User: One residue catches my eye on this target, a bacterial protein annotated as a putative iron-only hydrogenase system regulator: a lone aspartate, the only acidic residue in a binding site made mostly of hydrophobic side chains and glycines. What do we have to work with?

Target sequence: MNNRIGVVGIVIEDSQQVDKINDILHVHAGVIAGRMGIPHPNGRDVNVISIVVDGTTDDIGSLTGKLGVLNGVSVKSALSKKTY

Starting binder: DSAKYKITIEVYAEDTDAEAYAIMEEIFLEIYILARDKNIEEGAKELRKYFESLSGDIKAIVREEGNNIIINLIIKKNGKKFRFPIIIKFRKKN

Predicted complex (target, then binder):
């Protein structure tokens, strides 16, 4: 088994990137098992999205890499040590 | 042995703070781990068992509706209640 399960946190400080982020998430829908988001936590001009991922480290890395190169977007992931 | 269903989870965070969100994020991951590769009936049973094992500060009502499991989850923190409606959608794999 080569899949990892984990959570990816996405902090969006540049709202102009939202359309690109949604396009990237759509392209990688195969590894995305769920989504939770808070628009403007505490009224700040920031959006936070958490996604649950289930895929190979290569597939998850492709997703996080594409998100991480966007200006004003911060990405952190925590993946299971075990494979599934 | 082979999984027949792919699941997708949507969590609708209502008015919440960072502490409640962090707790919900951990629960969100665990929900996926417990329900993946199961049918709706088995998934709901495992989820009820999981939620019963949690602190009294976390309450959840689990319902099966059509091809979905619906969870109404409440986290009590700092004298406040934070609601997280959850939908788990089951789709057959091809």

Model: That aspartate is Asp54 of the target. In the starting model, a binder helix and a neighbouring strand cover the site. The binder's Arg36 forms a salt bridge with Asp54 and its Tyr32 a hydrogen bond, while most other contacts are hydrophobic. The complexes are computer models, and every binding effect is a prediction made by scoring them, not a measurement. All mutations are in the binder, and each mutant is compared with the best design so far.

User: Take Ile9 on the first strand and Tyr21 on the first helix. Is binding better after mutating Ile9 to Asp and Tyr21 to Met, or not?

Model: Not. It's predicted to be much worse, so the starting design stays. Ile9 pairs through its backbone with the target's Ala33 and Arg35. Tyr21 packs against target residues Met36, Ile38 and Val48, and hydrogen-bonds to both the side chain and backbone of Ser50. The mutant's docking isn't predicted with confidence, so its new contacts can't be read. Methionine has no hydroxyl to replace tyrosine's, which may contribute, but the two mutations can't be separated.

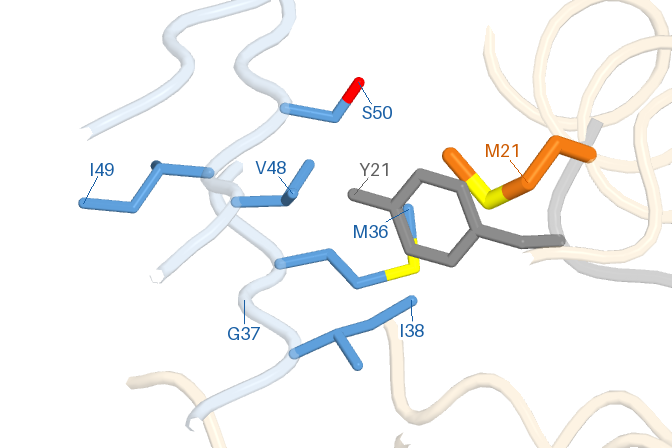
Tyr21 to Met, with the old side chain gray, the new one orange, and the target's Met36, Ile38, Val48 and Ser50 among the residues in blue. Dashes in these pictures mark polar contacts in a single prediction; the discussion ignores those that don't recur across predictions.

User: If we make Ala13 to Val, in a loop, and Phe28 to Met, on the helix, do we lose affinity?

Model: No, we gain it, and by a large predicted margin. This mutant becomes the best design so far, so Val13 and Met28 carry forward. Ala13 touched the target's Ile38; Val13 packs on Met36. Met28 keeps Phe28's contacts with Arg35, Met36 and Val52, gives up Gly34 and Ile51, and adds Ser50. Nearby, Tyr21 now packs on Ser50 too, and Leu29 shifts from Val52 towards Val7. Perhaps the larger hydrophobic side chain at 13 helps, but the pair was tested together, so neither mutation earns the credit alone.

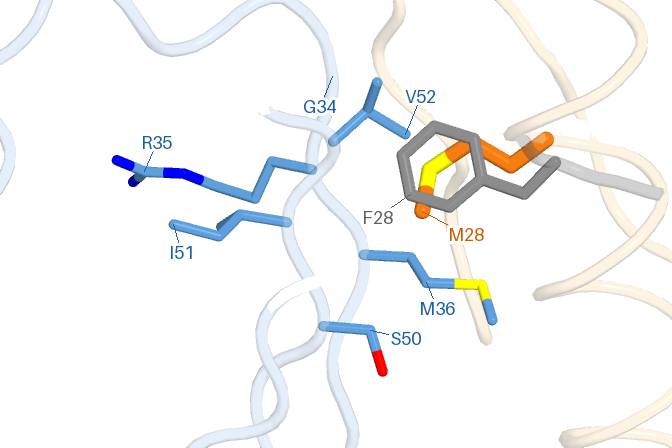
Phe28 to Met, beside the target's Gly34, Arg35, Met36, Ser50, Ile51 and Val52.

User: Next, Glu10 to Asn on the strand and Ile33 to Leu on the helix. Will they let the binder engage the target more strongly?

Model: Yes, more strongly, according to the prediction. The gain is clear, though not described as large, and Asn10 and Leu33 join the best design so far. Position 10 only grazes the target's Arg35, before and after. Ile33 made slight contact with the target's Ile5, whereas Leu33 packs firmly against it. That added hydrophobic contact is a plausible reason, but the contribution of Asn10 can't be ruled out.

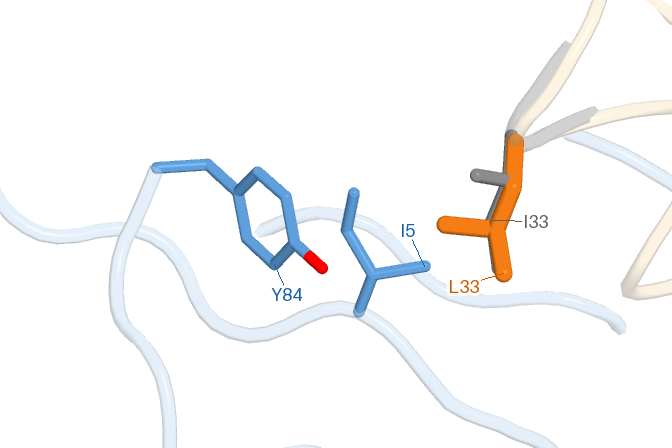
Ile33 to Leu, with the target's Ile5 and Tyr84.

User: For binding to the target, is the Glu25 to Thr, Asn78 to Glu variant an upgrade or a downgrade? The first site is on the helix, the second in a loop.

Model: A downgrade, by a plain predicted margin; the best design so far stands. Glu25 packs on the target's Val7 and Ser50 and hydrogen-bonds to Ser50. Thr25 keeps that hydrogen bond but loses Val7, perhaps because its side chain is shorter. Position 78 has no lasting contact with the target in either version. Around them, Tyr21 gives up Gly37 and Ile38, and Val13 also loses Ile38. A few contacts appear elsewhere, but they don't rescue the prediction.

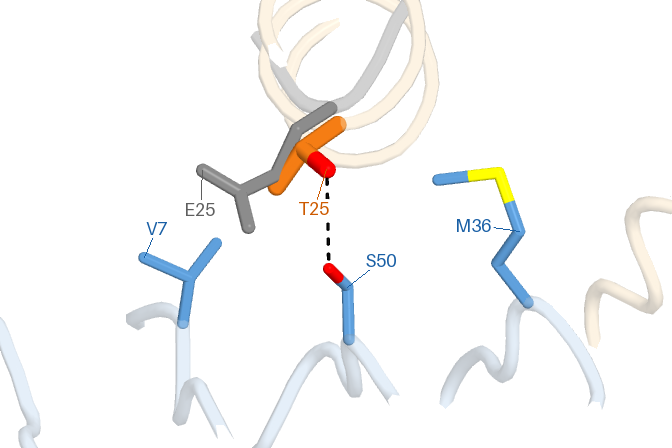
Glu25 to Thr, shown with the target's Val7, Met36 and Ser50.

User: How would you characterise the impact of Thr8 to Ser, on the strand, and Tyr21 to Leu on the bound state?

Model: The bound state is predicted to be strongly destabilised, so this mutant is dropped. Ser8 brushes the target's Ala33 just as Thr8 did. Position 21 changes far more: Leu21 still packs on Met36 and Ile38, but contact with Gly37, Val48 and Ser50 disappears, along with both hydrogen bonds to Ser50. Leucine is hydrophobic but can't form those side-chain hydrogen bonds, which probably accounts for much of the loss.

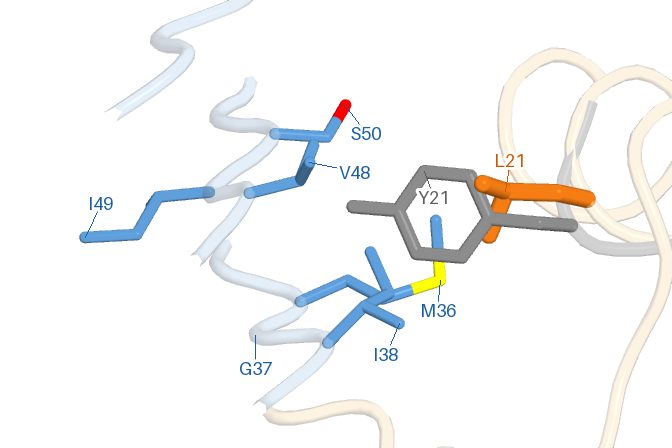
Tyr21 to Leu, with target residues including Met36, Ile38, Val48 and Ser50.

User: What is the net effect on binding when the best design so far is altered to give the Ile9 to Leu, Leu29 to Trp variant?

Model: A net loss in predicted binding, and a large one; nothing carries forward. Leu29, on the helix, packs on the target's Gly6 and Val7, while Ile9 supplies the backbone pairing with Ala33 and Arg35. The model gives no dependable placement for this mutant, so we can't see what replaces them. Tryptophan is much bulkier than leucine and may not fit in the same space, but the Ile9 mutation could matter as well.

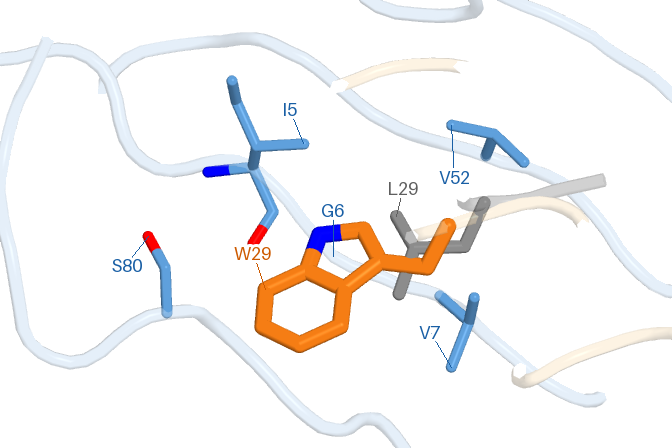
Leu29 to Trp, near the target's Ile5, Gly6, Val7, Val52 and Ser80.

User: Stay with Leu29, but make it Tyr, and change Leu33 to Ala. Is binding better after that, or not?

Model: Not. Predicted binding is far worse, and both leucines stay. They cover neighbouring parts of the target: Leu29 sits on Gly6 and Val7, Leu33 on Ile5. With the mutant's docking uncertain, its contacts remain unknown. Alanine offers much less hydrophobic surface than leucine, a likely cost beside Ile5, though the tyrosine may share the blame.

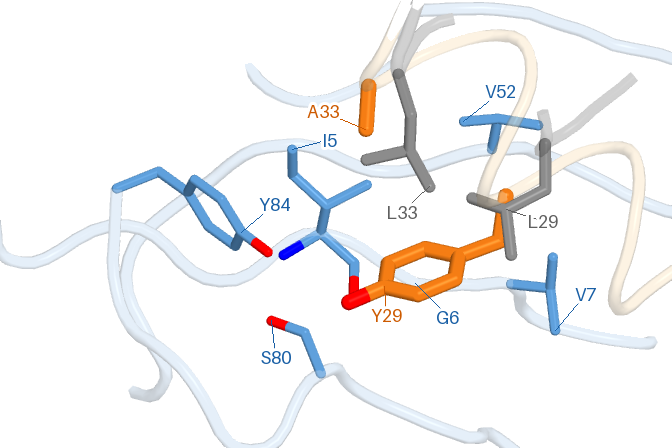
Leu29 to Tyr and Leu33 to Ala, with target residues including Ile5, Gly6 and Val7.

User: If we make Met24 to Ile and Tyr32 to Phe, both on the helix, do we lose affinity?

Model: Yes, predicted affinity falls sharply, and the mutant is set aside. Met24 packs on the target's Met36. Tyr32 packs on Ile5, Ala33, Val52 and Asp54, and also hydrogen-bonds to Asp54. The new interface can't be resolved with confidence. Phenylalanine keeps the aromatic ring but lacks the hydroxyl, so losing the hydrogen bond to Asp54 is a reasonable suspect. Met24 to Ile isn't cleared, however.

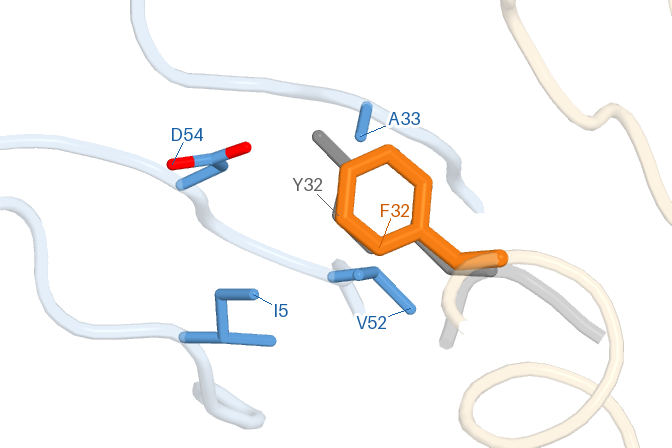
Tyr32 to Phe, facing the target's Ile5, Ala33, Val52 and Asp54.

User: Now that salt bridge. Will Ile7 to Val, on the strand, with Arg36 to Leu, in a loop, let the binder engage the target more strongly?

Model: No, far less strongly, the prediction says, so Arg36 remains. Arg36 packs on the target's Ile5 and forms the salt bridge with Asp54. Leu36 loses both and packs on the target's Tyr84 instead. At position 7, the slight contact with Ala33 is unchanged. Tyr21 also loses Gly37, and Met28 loses Gly34. Uncharged leucine can't pair with an aspartate, which is the likeliest main cause.

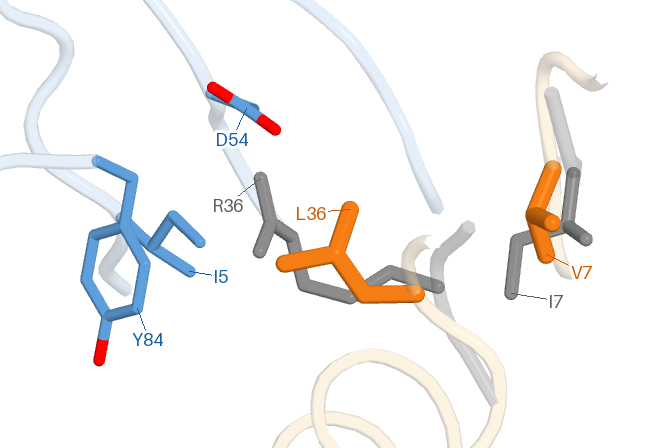
Arg36 to Leu and Ile7 to Val, with the target's Ile5, Asp54 and Tyr84.

User: For binding to the target, is the Thr8 to Met, Arg36 to Val variant an upgrade or a downgrade?

Model: A downgrade, and a large one by prediction. It's an instructive case, because Met8 gains real contacts, packing on the target's Ile32, Ala33 and Gly34 where Thr8 only brushed Ala33. Glu25 also picks up Met36. Meanwhile Val36 gives up Ile5 and the salt bridge, leaving only a faint touch on Asp54. The extra hydrophobic contact apparently doesn't make up for the lost charge pairing. The best design so far is unchanged.

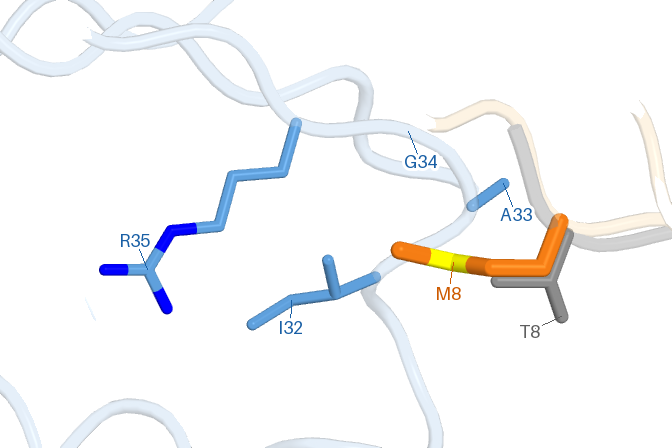
Thr8 to Met, alongside the target's Ile32, Ala33, Gly34 and Arg35.

User: How would you characterise the impact of Ile7 to Val plus Glu25 to Trp on the bound state?

Model: The bound state is heavily destabilised in the prediction, and Glu25 is retained. It packs on the target's Val7 and Ser50 and hydrogen-bonds to Ser50, while Ile7 merely grazes Ala33. No reliable arrangement emerges for the mutant. Tryptophan is far bulkier than glutamate and carries no charge, so it may suit this spot poorly, but the contacts can't confirm that.

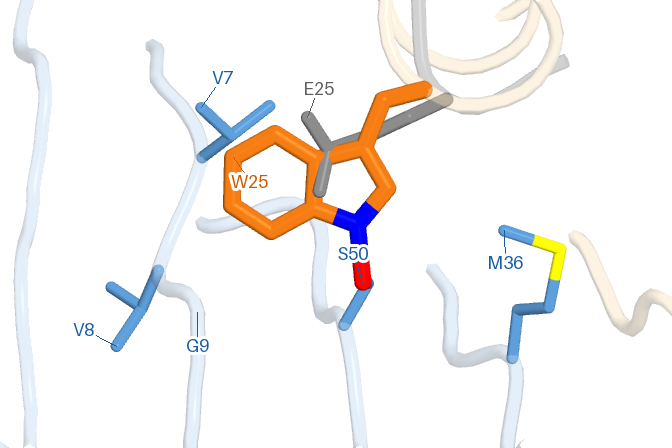
Glu25 to Trp, with target residues including Val7, Met36 and Ser50.

User: What is the net effect on binding when the best design so far is altered to give the Tyr21 to Ala, Leu33 to Val variant?

Model: A large net loss in predicted binding, so neither mutation is kept. Ala21 touches only the target's Ile38; the contacts with Met36, Gly37, Val48 and Ser50 are gone, as are both hydrogen bonds. Val33 has no lasting contact, where Leu33 packed on Ile5. Val13 loses Ile38 too. Both replacements are smaller, and lost surface probably hurts at each site, in proportions we can't assign.

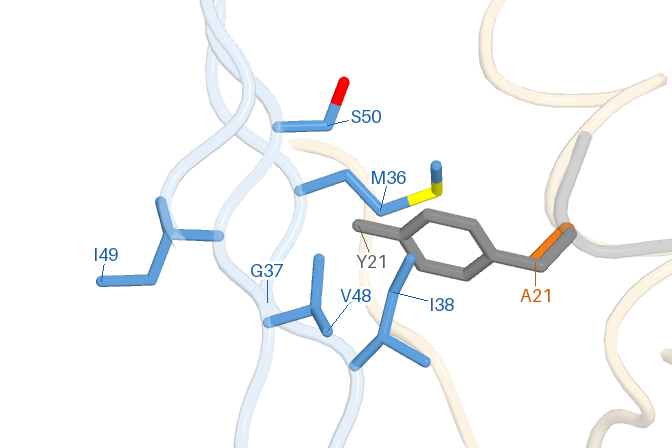
Tyr21 to Ala, among target residues including Met36, Gly37, Ile38, Val48 and Ser50.

User: Is binding better after Ile9 to His and Met24 to Trp, or not?

Model: Not; it's predicted to be far worse, and the best design so far holds. Ile9 provides backbone hydrogen bonds to the target's Ala33 and Arg35, and Met24 packs on Met36. The prediction doesn't settle on a trustworthy interface for the mutant. Histidine is more polar than isoleucine and tryptophan bulkier than methionine, so either could disturb the fit. The evidence doesn't choose between them.

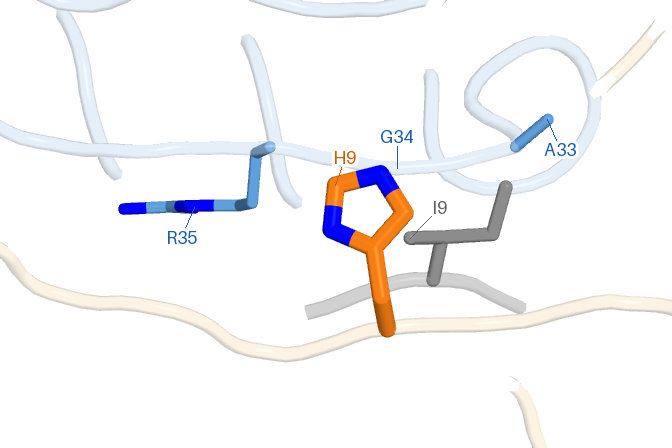
Ile9 to His, next to the target's Ala33, Gly34 and Arg35.

User: If we make Tyr21 to Val and Leu29 to Met, do we lose affinity?

Model: Yes, a great deal of it, as predicted, and the mutant goes no further. Tyr21 brings its broad packing and its two hydrogen bonds to the target's Ser50; Leu29 covers Gly6 and Val7. What the mutant does instead is unclear from the model. Valine is smaller than tyrosine and has no hydroxyl, a probable handicap, though Met29 may add to it.

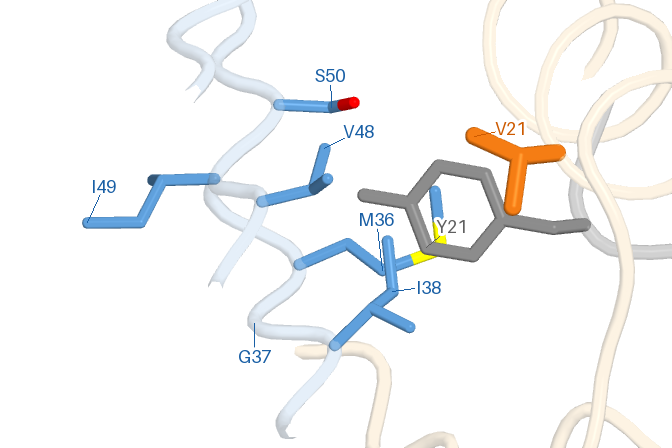
Tyr21 to Val, with target residues including Met36, Ile38, Val48 and Ser50.

User: Will Glu25 to Arg and Arg36 to Leu let the binder engage the target more strongly?

Model: No, much less strongly in the prediction, so both original residues stay. Arg25 still packs on the target's Ser50 but loses the hydrogen bond to it and the contact with Val7. Leu36 again trades Ile5 and the Asp54 salt bridge for Tyr84. Val13, Tyr21 and Met28 each lose a contact as well. The missing charge at 36 is a likely contributor, with the damage at 25 on top.

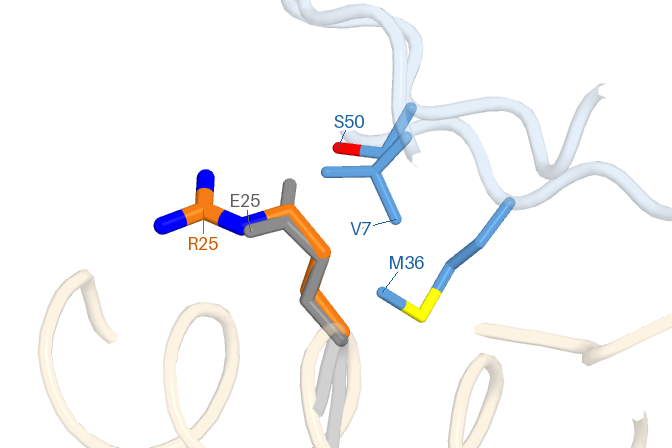
Glu25 to Arg, by the target's Val7, Met36 and Ser50.

User: For binding to the target, is the Glu25 to Lys, Arg36 to Glu variant an upgrade or a downgrade?

Model: A downgrade, with a large predicted penalty. The best design so far has Glu25 on the target's Val7 and Ser50, and Arg36 on Ile5 and Asp54. Where the mutant's side chains end up is too uncertain to describe. Still, Glu36 would put a negative charge where a positive one met Asp54, and like charges repel. Lys25 may do harm too.

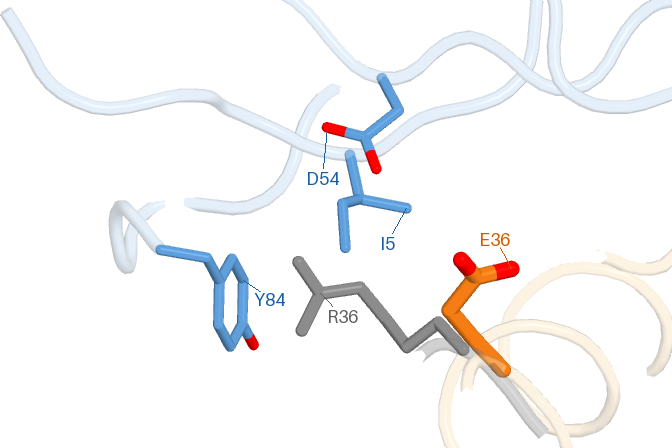
Arg36 to Glu, with the target's Ile5, Asp54 and Tyr84.

User: How would you characterise the impact of Tyr21 to Leu with Arg36 to Ala on the bound state?

Model: Strongly destabilised, according to the prediction, and not carried forward. The mutations strike two separate anchors: Tyr21 with its hydrogen bonds to the target's Ser50, and Arg36 with its salt bridge to Asp54. The model offers no firm view of the resulting contacts. Neither leucine nor alanine has a side chain that can replace those polar interactions, which fits the loss.

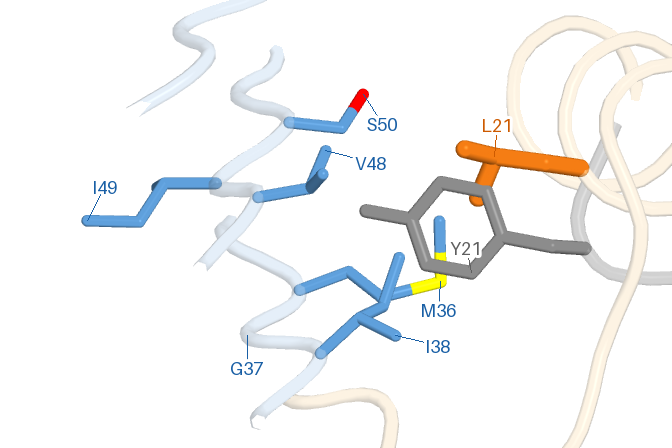
Tyr21 to Leu, with the target's Met36, Gly37, Ile38, Val48, Ile49 and Ser50.

User: What is the net effect on binding when the best design so far is altered to give the Glu25 to Met, Arg36 to Gln variant?

Model: A large net loss, again as predicted, and the best design so far survives intact. Both replacements are uncharged. Met25 can't reproduce glutamate's hydrogen bonding to the target's Ser50, and Gln36, though polar, can't form a salt bridge with Asp54. That is a sensible reading, but the mutant's docking is too uncertain to test it.

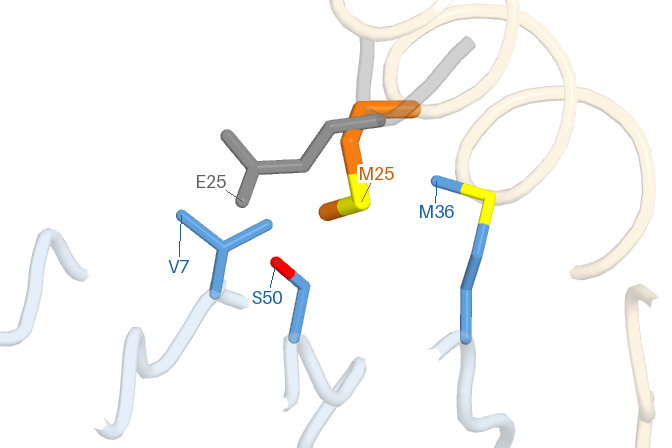
Glu25 to Met, near the target's Val7, Met36 and Ser50.

User: So which design comes out on top?

Model: The one carrying Glu10 to Asn, Ala13 to Val, Phe28 to Met and Ile33 to Leu. It's predicted to bind far better than the start, with a confidently modelled interface, though whether it really binds is unknown.

Final binder: DSAKYKITINVYVEDTDAEAYAIMEEIMLEIYLLARDKNIEEGAKELRKYFESLSGDIKAIVREEGNNIIINLIIKKNGKKFRFPIIIKFRKKN

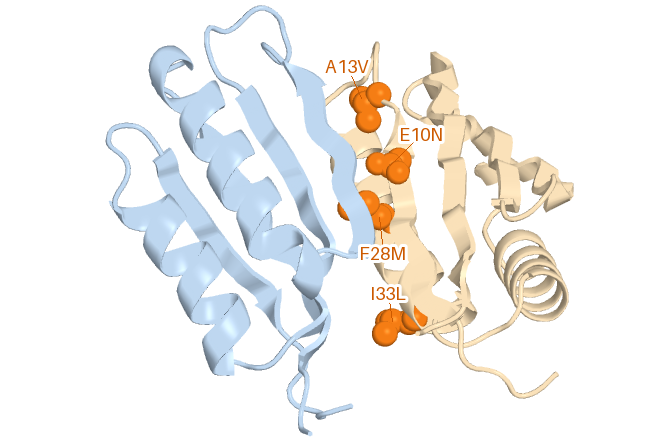
The whole final complex, target pale blue and binder pale orange, with the side chains that differ from the start as orange spheres.

User: What does this target want from a binder, then?

Model: The predictions favor a hydrophobic helix face with a few well-placed polar groups. At 21, keep tyrosine: it packs around the target's Met36, Ile38 and Val48 and hydrogen-bonds to Ser50, and Met, Leu, Ala and Val all came with large losses. At 25, keep glutamate, facing Val7 and Ser50. Thr cost least, while Trp, Arg, Lys and Met came with heavier losses.

At 36, arginine answers Asp54; Leu, Val, Glu, Ala and Gln all did badly. Tyr32 also reaches Asp54, and its hydroxyl looks worth keeping, on the strength of one paired test.

For the hydrophobic positions, the predictions favor leucine at 29, over Gly6 and Val7, and at 33, over Ile5. Met24 and Met28 suit the area around Met36, and Val13 adds to it. On the strand, Ile9 and Val11 pair with the target through their backbones, and Asp, Leu and His at 9 all appeared in failing mutants.

Avoid trading the polar anchors for extra hydrophobic contact, as Met8 alongside Val36 shows. Avoid oversized or shortened side chains on the helix face too. Keep some doubt, since every mutant paired two mutations: the case is firmest at 21 and 36, where losses recur with different partners, and weaker at 9, 24, 29, 32 and 33. The gains at 13 and 28, and at 10 and 33, likewise belong to pairs.